Engineer: Which surface does this 88-residue minibinder cover on its target, UPF0235 protein G4O09_07160 from Chloroflexota?

Target: MFGAEGTVRIPVRVQPGAVRNEVVGFADGVLQVRIAAPPVKGKANRELVAFLSHVLRVSKSRVAILRGHTAKNKIVAVNDLSQEEIGRRLSGG

Starting binder: SPKISPEELLKALERIKELAKTDAEEALKQATEALDLVEGTEEFDPEVGEVVEDIVNRLKFLKKNPQFTPEIVEYIDEYIKEVAELLQ

Computed backbone of the complex, before any changes:
């Protein structure tokens, strides 16, 4: 349904402790992301938000973890960006 | 120049968390003020300012997305625990 601007929810699986931040791709509808931060609770989450904000070219205030703060499988919300645009930006476009 | 003690910061952050439940605008205002005081307090680990800035960003998200209040309050609560650990 097209309408007012909204929030897109993205299921994400995070691999912390990586050599570099990297969008690996989608596997079964879940975004696979490597994060160059130690698997220390808050540090990996902050790096994930910063990295996705960078890739999507939006401010950090438009990206939030909604679920899975302590888990590798998370739900991330992105505000004011369409699902199509998110897909395009995640693929390097 | 204005500074903030570890105890004052933790009390302010707990108040901000409670405000986030019902008044995201006021919570954001107070978090922004707390960030300014933290940035003026050279004694703190620089990571303290990074975590408080992330709280500001979570409140900006909350203001536009009040339907996620429980999720964002939980997020803020985790940040407060991190600040408390950094201030030890």
């Amino acid at each position: 349904m097209f309408g007012a601007e909204g929030t897109v929810r993205i299921p994400v699986r995070v691999q912390p402790g990586a050599v570099r931040n990297e969008v690996v791709g989608f596997a079964d509808g879940v975004l696979q992301v490597r994060i160059a931060a130690p698997p220390v609770k808050g540090k990996a989450n902050r790096e994930l938000v910063a990295f996705l904000s960078h890739v999507l070219r939006v401010s950090k205030s438009r990206v939030a973890i909604l679920r899975g703060h302590t888990a590798k499988n998370k739900i991330v919300a992105v505000n004011d960006l369409s699902q199509e645009e998110i897909g395009r930006r995640l693929s390097g476009g | 120049s204005p500074k903030i003690s570890p105890e004052e910061l933790l009390k302010a952050l707990e108040r901000i968390k409670e405000l986030a439940k019902t008044d995201a605008e006021e919570a954001l205002k107070q978090a922004t003020e707390a960030l300014d005081l933290v940035e003026g307090t050279e004694e703190f680990d620089p990571e303290v300012g990074e975590v408080v800035e992330d709280i500001v960003n979570r409140l900006k998200f909350l203001k536009k997305n009040p339907q996620f209040t429980p999720e964002i309050v939980e997020y803020i609560d985790e940040y407060i625990k991190e600040v408390a650990e950094l201030l030890q």

Analyst: It covers a stretch from target K60 through the strand residues V63 to L66, plus nearby T7, R9, A77, H69 and the positively charged R46. The binder uses helices 3 and 4 and the loop between them. Every structure and outcome here is computed, with no measured affinity behind it.

Engineer: Each trial starts from the best design so far, the incumbent. What about K to N at position 64, where the lysine on helix 3 grazes target N79 and D80?

Analyst: Predicted binding is about the same, so the lysine stays. Asparagine still brushes N79, and such marginal contact probably contributes little.

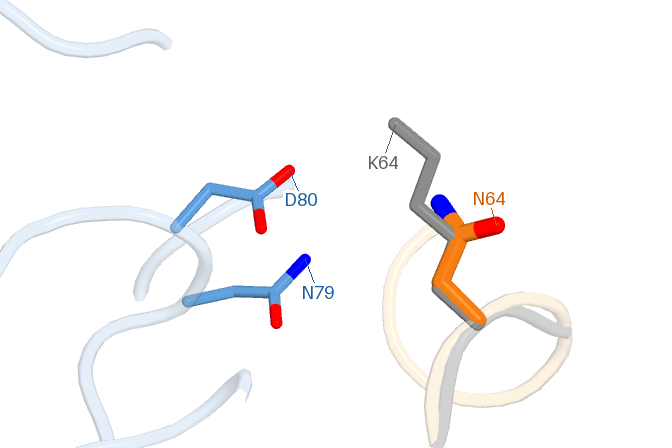
K to N at position 64, with the old side chain gray, the new one orange, and target N79 and D80 blue. Here and below, any dashes link polar atoms that lie close in one sampled model; the text goes by what most predictions agree on, which may be fewer bonds.

Engineer: Binder F68, in the loop, rests against target T7, R9 and L66. What does F to S at position 68 do?

Analyst: Predicted affinity falls sharply, and no reliable bound arrangement emerges. Serine is probably too small and polar to cover that patch.

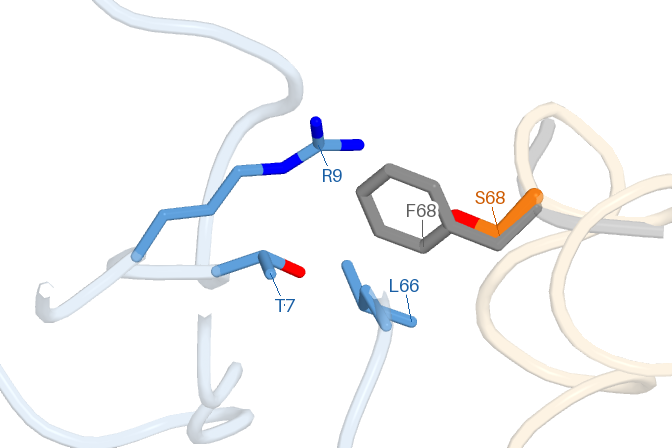
F to S at position 68, beside target T7, R9 and L66.

Engineer: And E to G at position 71, where the glutamate on helix 4 leans on target L66?

Analyst: That is predicted to be very harmful, leaving the binder's placement uncertain. Glycine removes the side chain and may also loosen the helix.

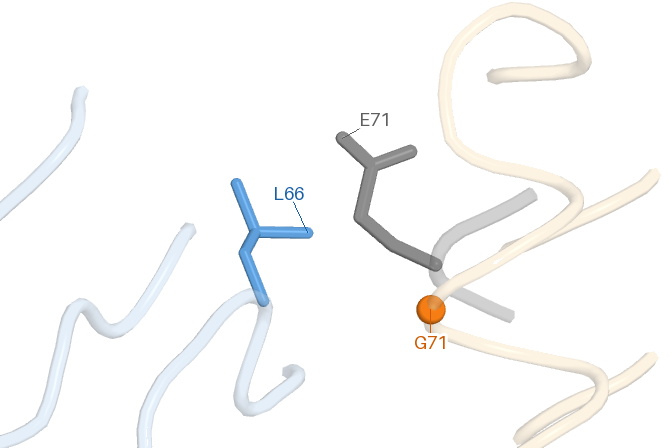
E to G at position 71, beside target L66.

Engineer: On helix 3, binder E47 forms a salt bridge with target R46. How does E to W at position 47 fare?

Analyst: Predicted binding is much weaker, with no dependable model of the complex. A bulky, neutral ring presumably cannot replace the charge pairing.

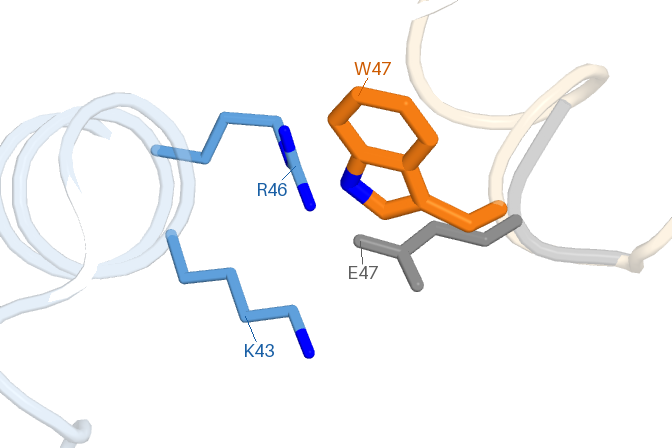
E to W at position 47, overlaid on the incumbent's pose near target K43 and R46.

Engineer: One trial combines N to S at position 57, E to T at position 74 and E to Q at position 82. Beforehand, N57 on helix 3 touches target S61, while on helix 4, E74 touches target H69 and E82 pairs with target R46.

Analyst: Predicted affinity falls. Serine contacts target K60 and S61, threonine keeps H69, and glutamine hydrogen-bonds to R46. Binder D54 gains a salt bridge to target K60, and binder E78 a hydrogen bond to the backbone of target G42. Losing the charge at 82 may outweigh these gains, but this trial cannot separate the changes.

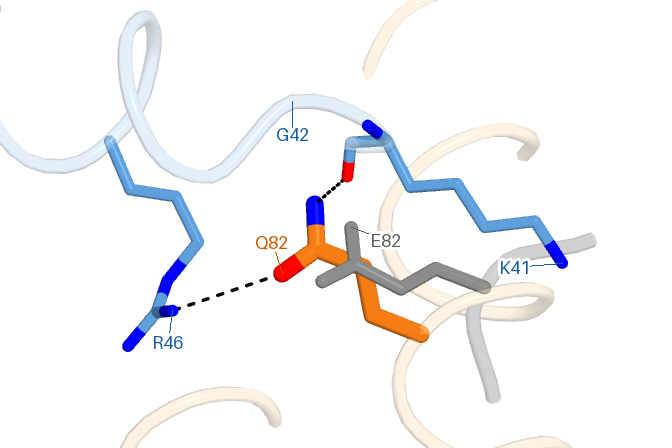
E to Q at position 82, beside target K41, G42 and R46.

Engineer: What about R to W at position 58? This helix 3 arginine hydrogen-bonds to the backbone of target K60 and V63.

Analyst: Predicted binding is far weaker, and the binder finds no convincing placement. Tryptophan likely cannot reproduce the way arginine reaches backbone oxygens with its hydrogen-bond donors.

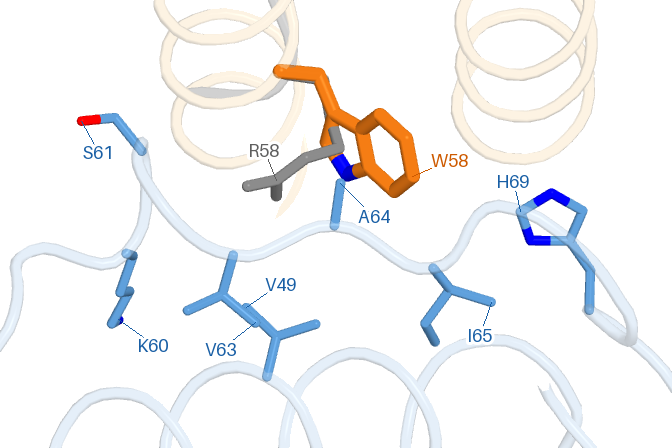
R to W at position 58, overlaid on the incumbent's pose near target residues including K60, S61 and V63.

Engineer: Back at the ring lying on target T7, R9 and L66, what happens with F to Q at position 68?

Analyst: There is a large fall in predicted affinity, and the new contacts cannot be trusted. Glutamine is longer than serine, but apparently no substitute for a flat, nonpolar face.

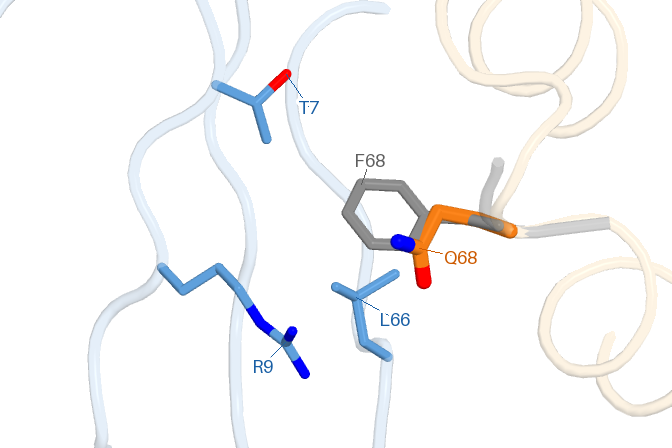
F to Q at position 68, beside target T7, R9 and L66.

Engineer: And E to L at position 82 alone, at the salt bridge with target R46?

Analyst: It is predicted to be harmful. Leucine only skims target K41, G42 and R46. Binder E78 gains contact with target H69, while binder Y75 loses target A64. Together with the glutamine trial, this suggests that negative charge matters at 82.

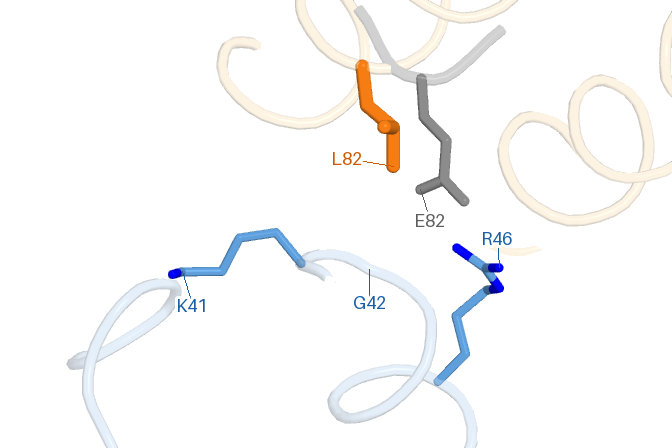
E to L at position 82, beside target K41, G42 and R46.

Engineer: Binder F61 on helix 3 nestles against target S61, R62, V63, A64 and A77. What follows from F to Q at position 61?

Analyst: Much weaker predicted binding, with no well-defined complex. A polar amide probably covers this strand surface poorly.

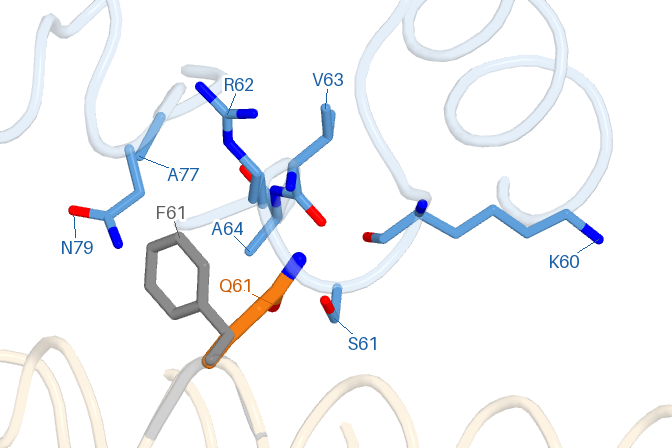
F to Q at position 61, overlaid on the incumbent's pose near target K60 to A64, A77 and N79.

Engineer: At the same site, what about F to Y at position 61?

Analyst: Predicted affinity falls steeply, and the docking is uncertain. Tyrosine adds only a hydroxyl, so the site may lack room or a hydrogen-bond partner for it.

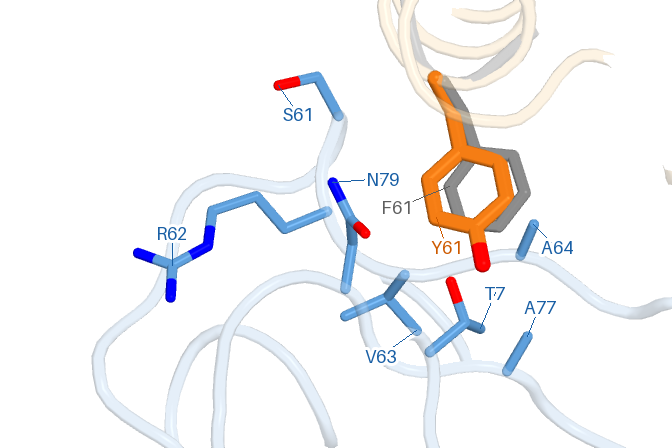
F to Y at position 61, overlaid on the incumbent's pose near target T7, S61 to A64, A77 and N79.

Engineer: And replacing that same ring through F to K at position 61?

Analyst: Lysine is predicted to be very harmful, again without a credible bound structure. It gives up the ring's packing, and its charge may be unwelcome near target R62.

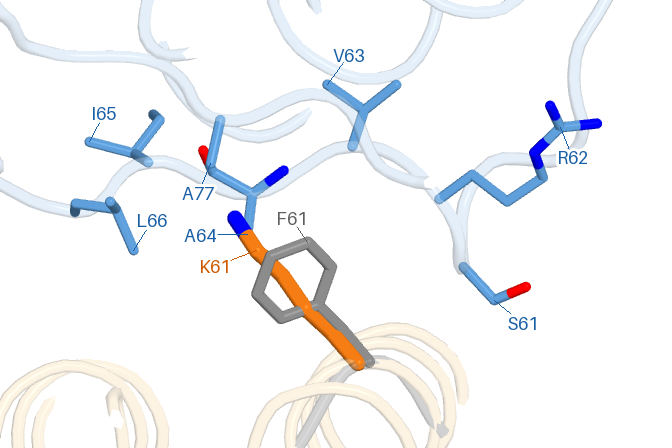
F to K at position 61, overlaid on the incumbent's pose near target S61 to L66 and A77.

Engineer: How about F to W at position 68, where phenylalanine meets target T7, R9 and L66?

Analyst: Predicted binding is far weaker, and the binder cannot be placed reliably. Given serine and glutamine too, the site seems to need phenylalanine's size and shape as well as its nonpolar character.

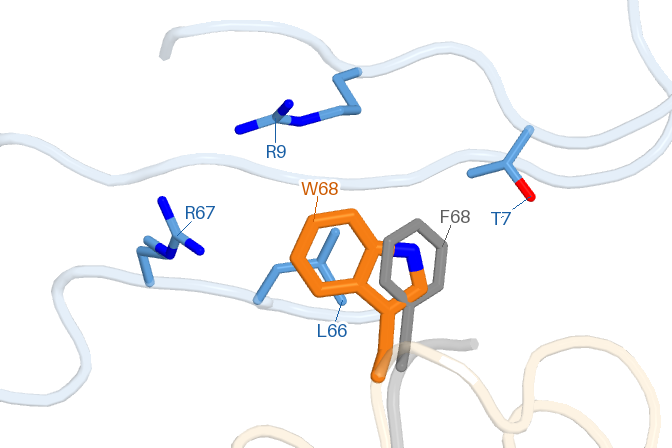
F to W at position 68, beside target T7, R9, L66 and R67.

Engineer: The starting design is still the incumbent. Take N to M at position 57, E to D at position 74 and Y to H at position 79 on helix 4. The old residues touch target S61, H69 and R46, respectively.

Analyst: Predicted affinity rises, and all three changes enter the new incumbent. Methionine keeps the S61 contact, while aspartate and histidine have no lasting hold on the target. Binder F61 loses target V63, and binder Y75 loses target A64. These contacts do not explain the gain, and this trial singles out no one change.

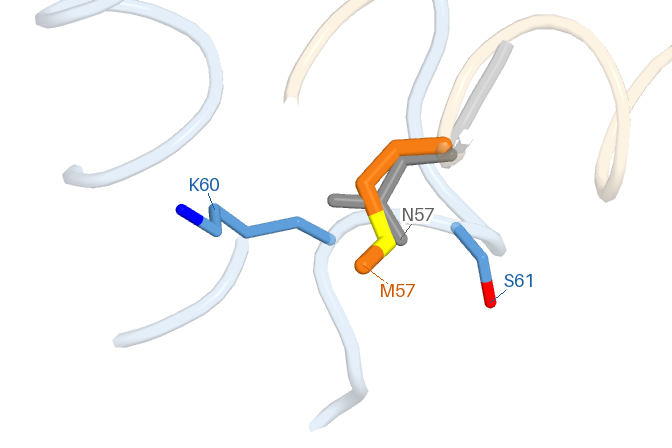
N to M at position 57, beside target K60 and S61.

Engineer: What does reverting D to E at position 74 do, given that the aspartate has no consistent target partner?

Analyst: It is predicted to be harmless but no improvement, so aspartate stays. Glutamate regains target H69, a contact that seems to be worth little from this position.

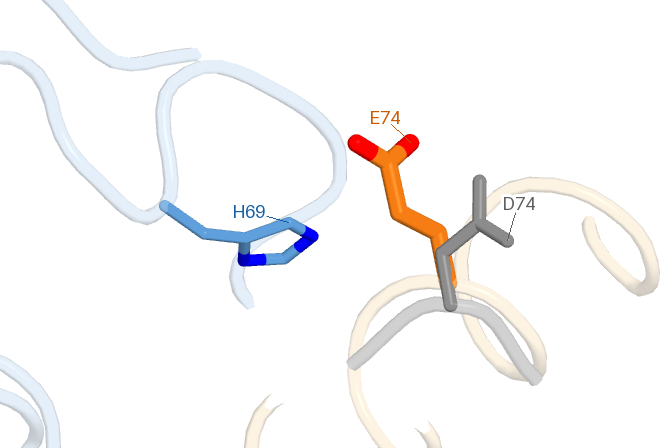
D to E at position 74, beside target H69.

Engineer: And reverting M to N at position 57, where methionine sits against target S61?

Analyst: Predicted binding is stronger, and this becomes the incumbent. Asparagine contacts target K60 as well as S61, and a small amide may suit that polar spot better. With position 74 looking indifferent, the earlier gain probably comes from position 79.

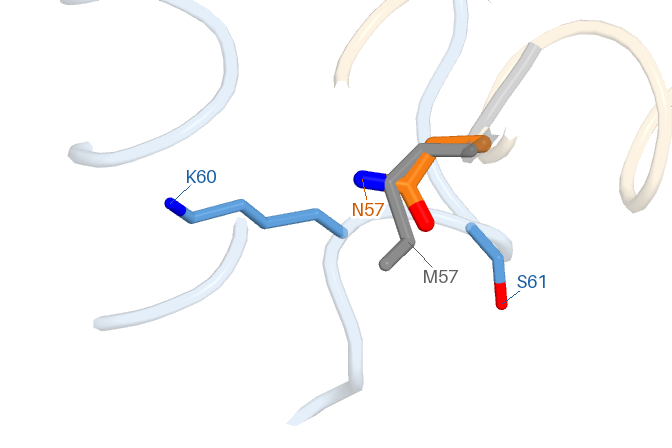
M to N at position 57, beside target K60 and S61.

Engineer: What about K to Q at position 64, where lysine now just brushes target N79?

Analyst: Predicted affinity is essentially unchanged, and the incumbent stands. Glutamine makes the same glancing contact, consistent with a peripheral position.

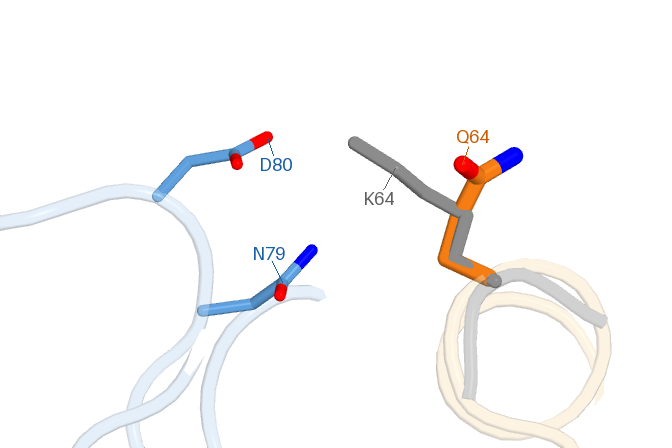
K to Q at position 64, beside target N79 and D80.

Engineer: Binder H79 makes no persistent target contact. How does H to E at position 79 fare?

Analyst: The change is predicted to be helpful and is carried forward. Glutamate only grazes target R46, so the benefit may come from longer-range attraction to that positive region.

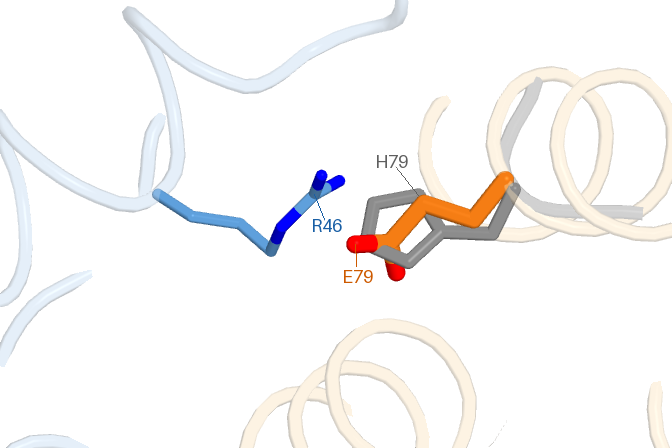
H to E at position 79, beside target R46.

Engineer: Which design is best overall?

Analyst: This incumbent: SPKISPEELLKALERIKELAKTDAEEALKQATEALDLVEGTEEFDPEVGEVVEDIVNRLKFLKKNPQFTPEIVDYIDEEIKEVAELLQ

It differs from the start by E to D at position 74 and Y to E at position 79. Its predicted binding is much stronger, and its interface is modelled with confidence.

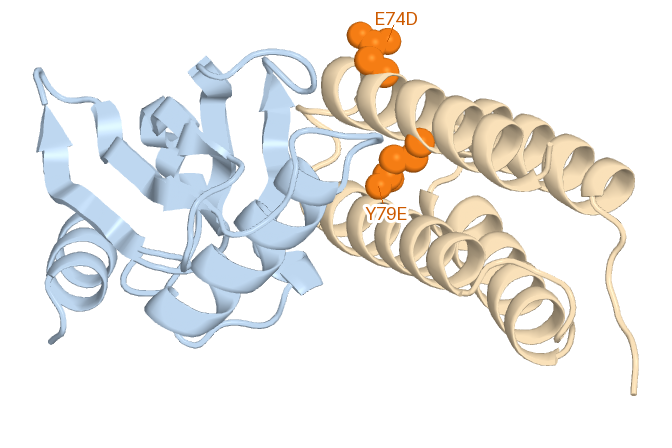
The whole final complex, with the target pale blue, the binder pale orange, and side chains that differ from the start as orange spheres.

Engineer: So what does this target want from a binder?

Analyst: The predictions favor phenylalanine at binder position 61, against target S61, R62, A64 and A77, and at 68, against target T7, R9 and L66. They favor arginine at 58 for backbone hydrogen bonds, glutamate over glycine at 71, and asparagine over methionine at 57. Around target R46 they favor negative charge: glutamates at binder positions 47 and 82 for salt bridges, the former also reaching target K43, and another nearby at 79.

Binder positions 64 and 74 tolerate the polar swaps tried singly. The predictions argue against neutral replacements at 47 or 82, tryptophan at 58, and exchanging either phenylalanine, even for the related aromatic tried at each site.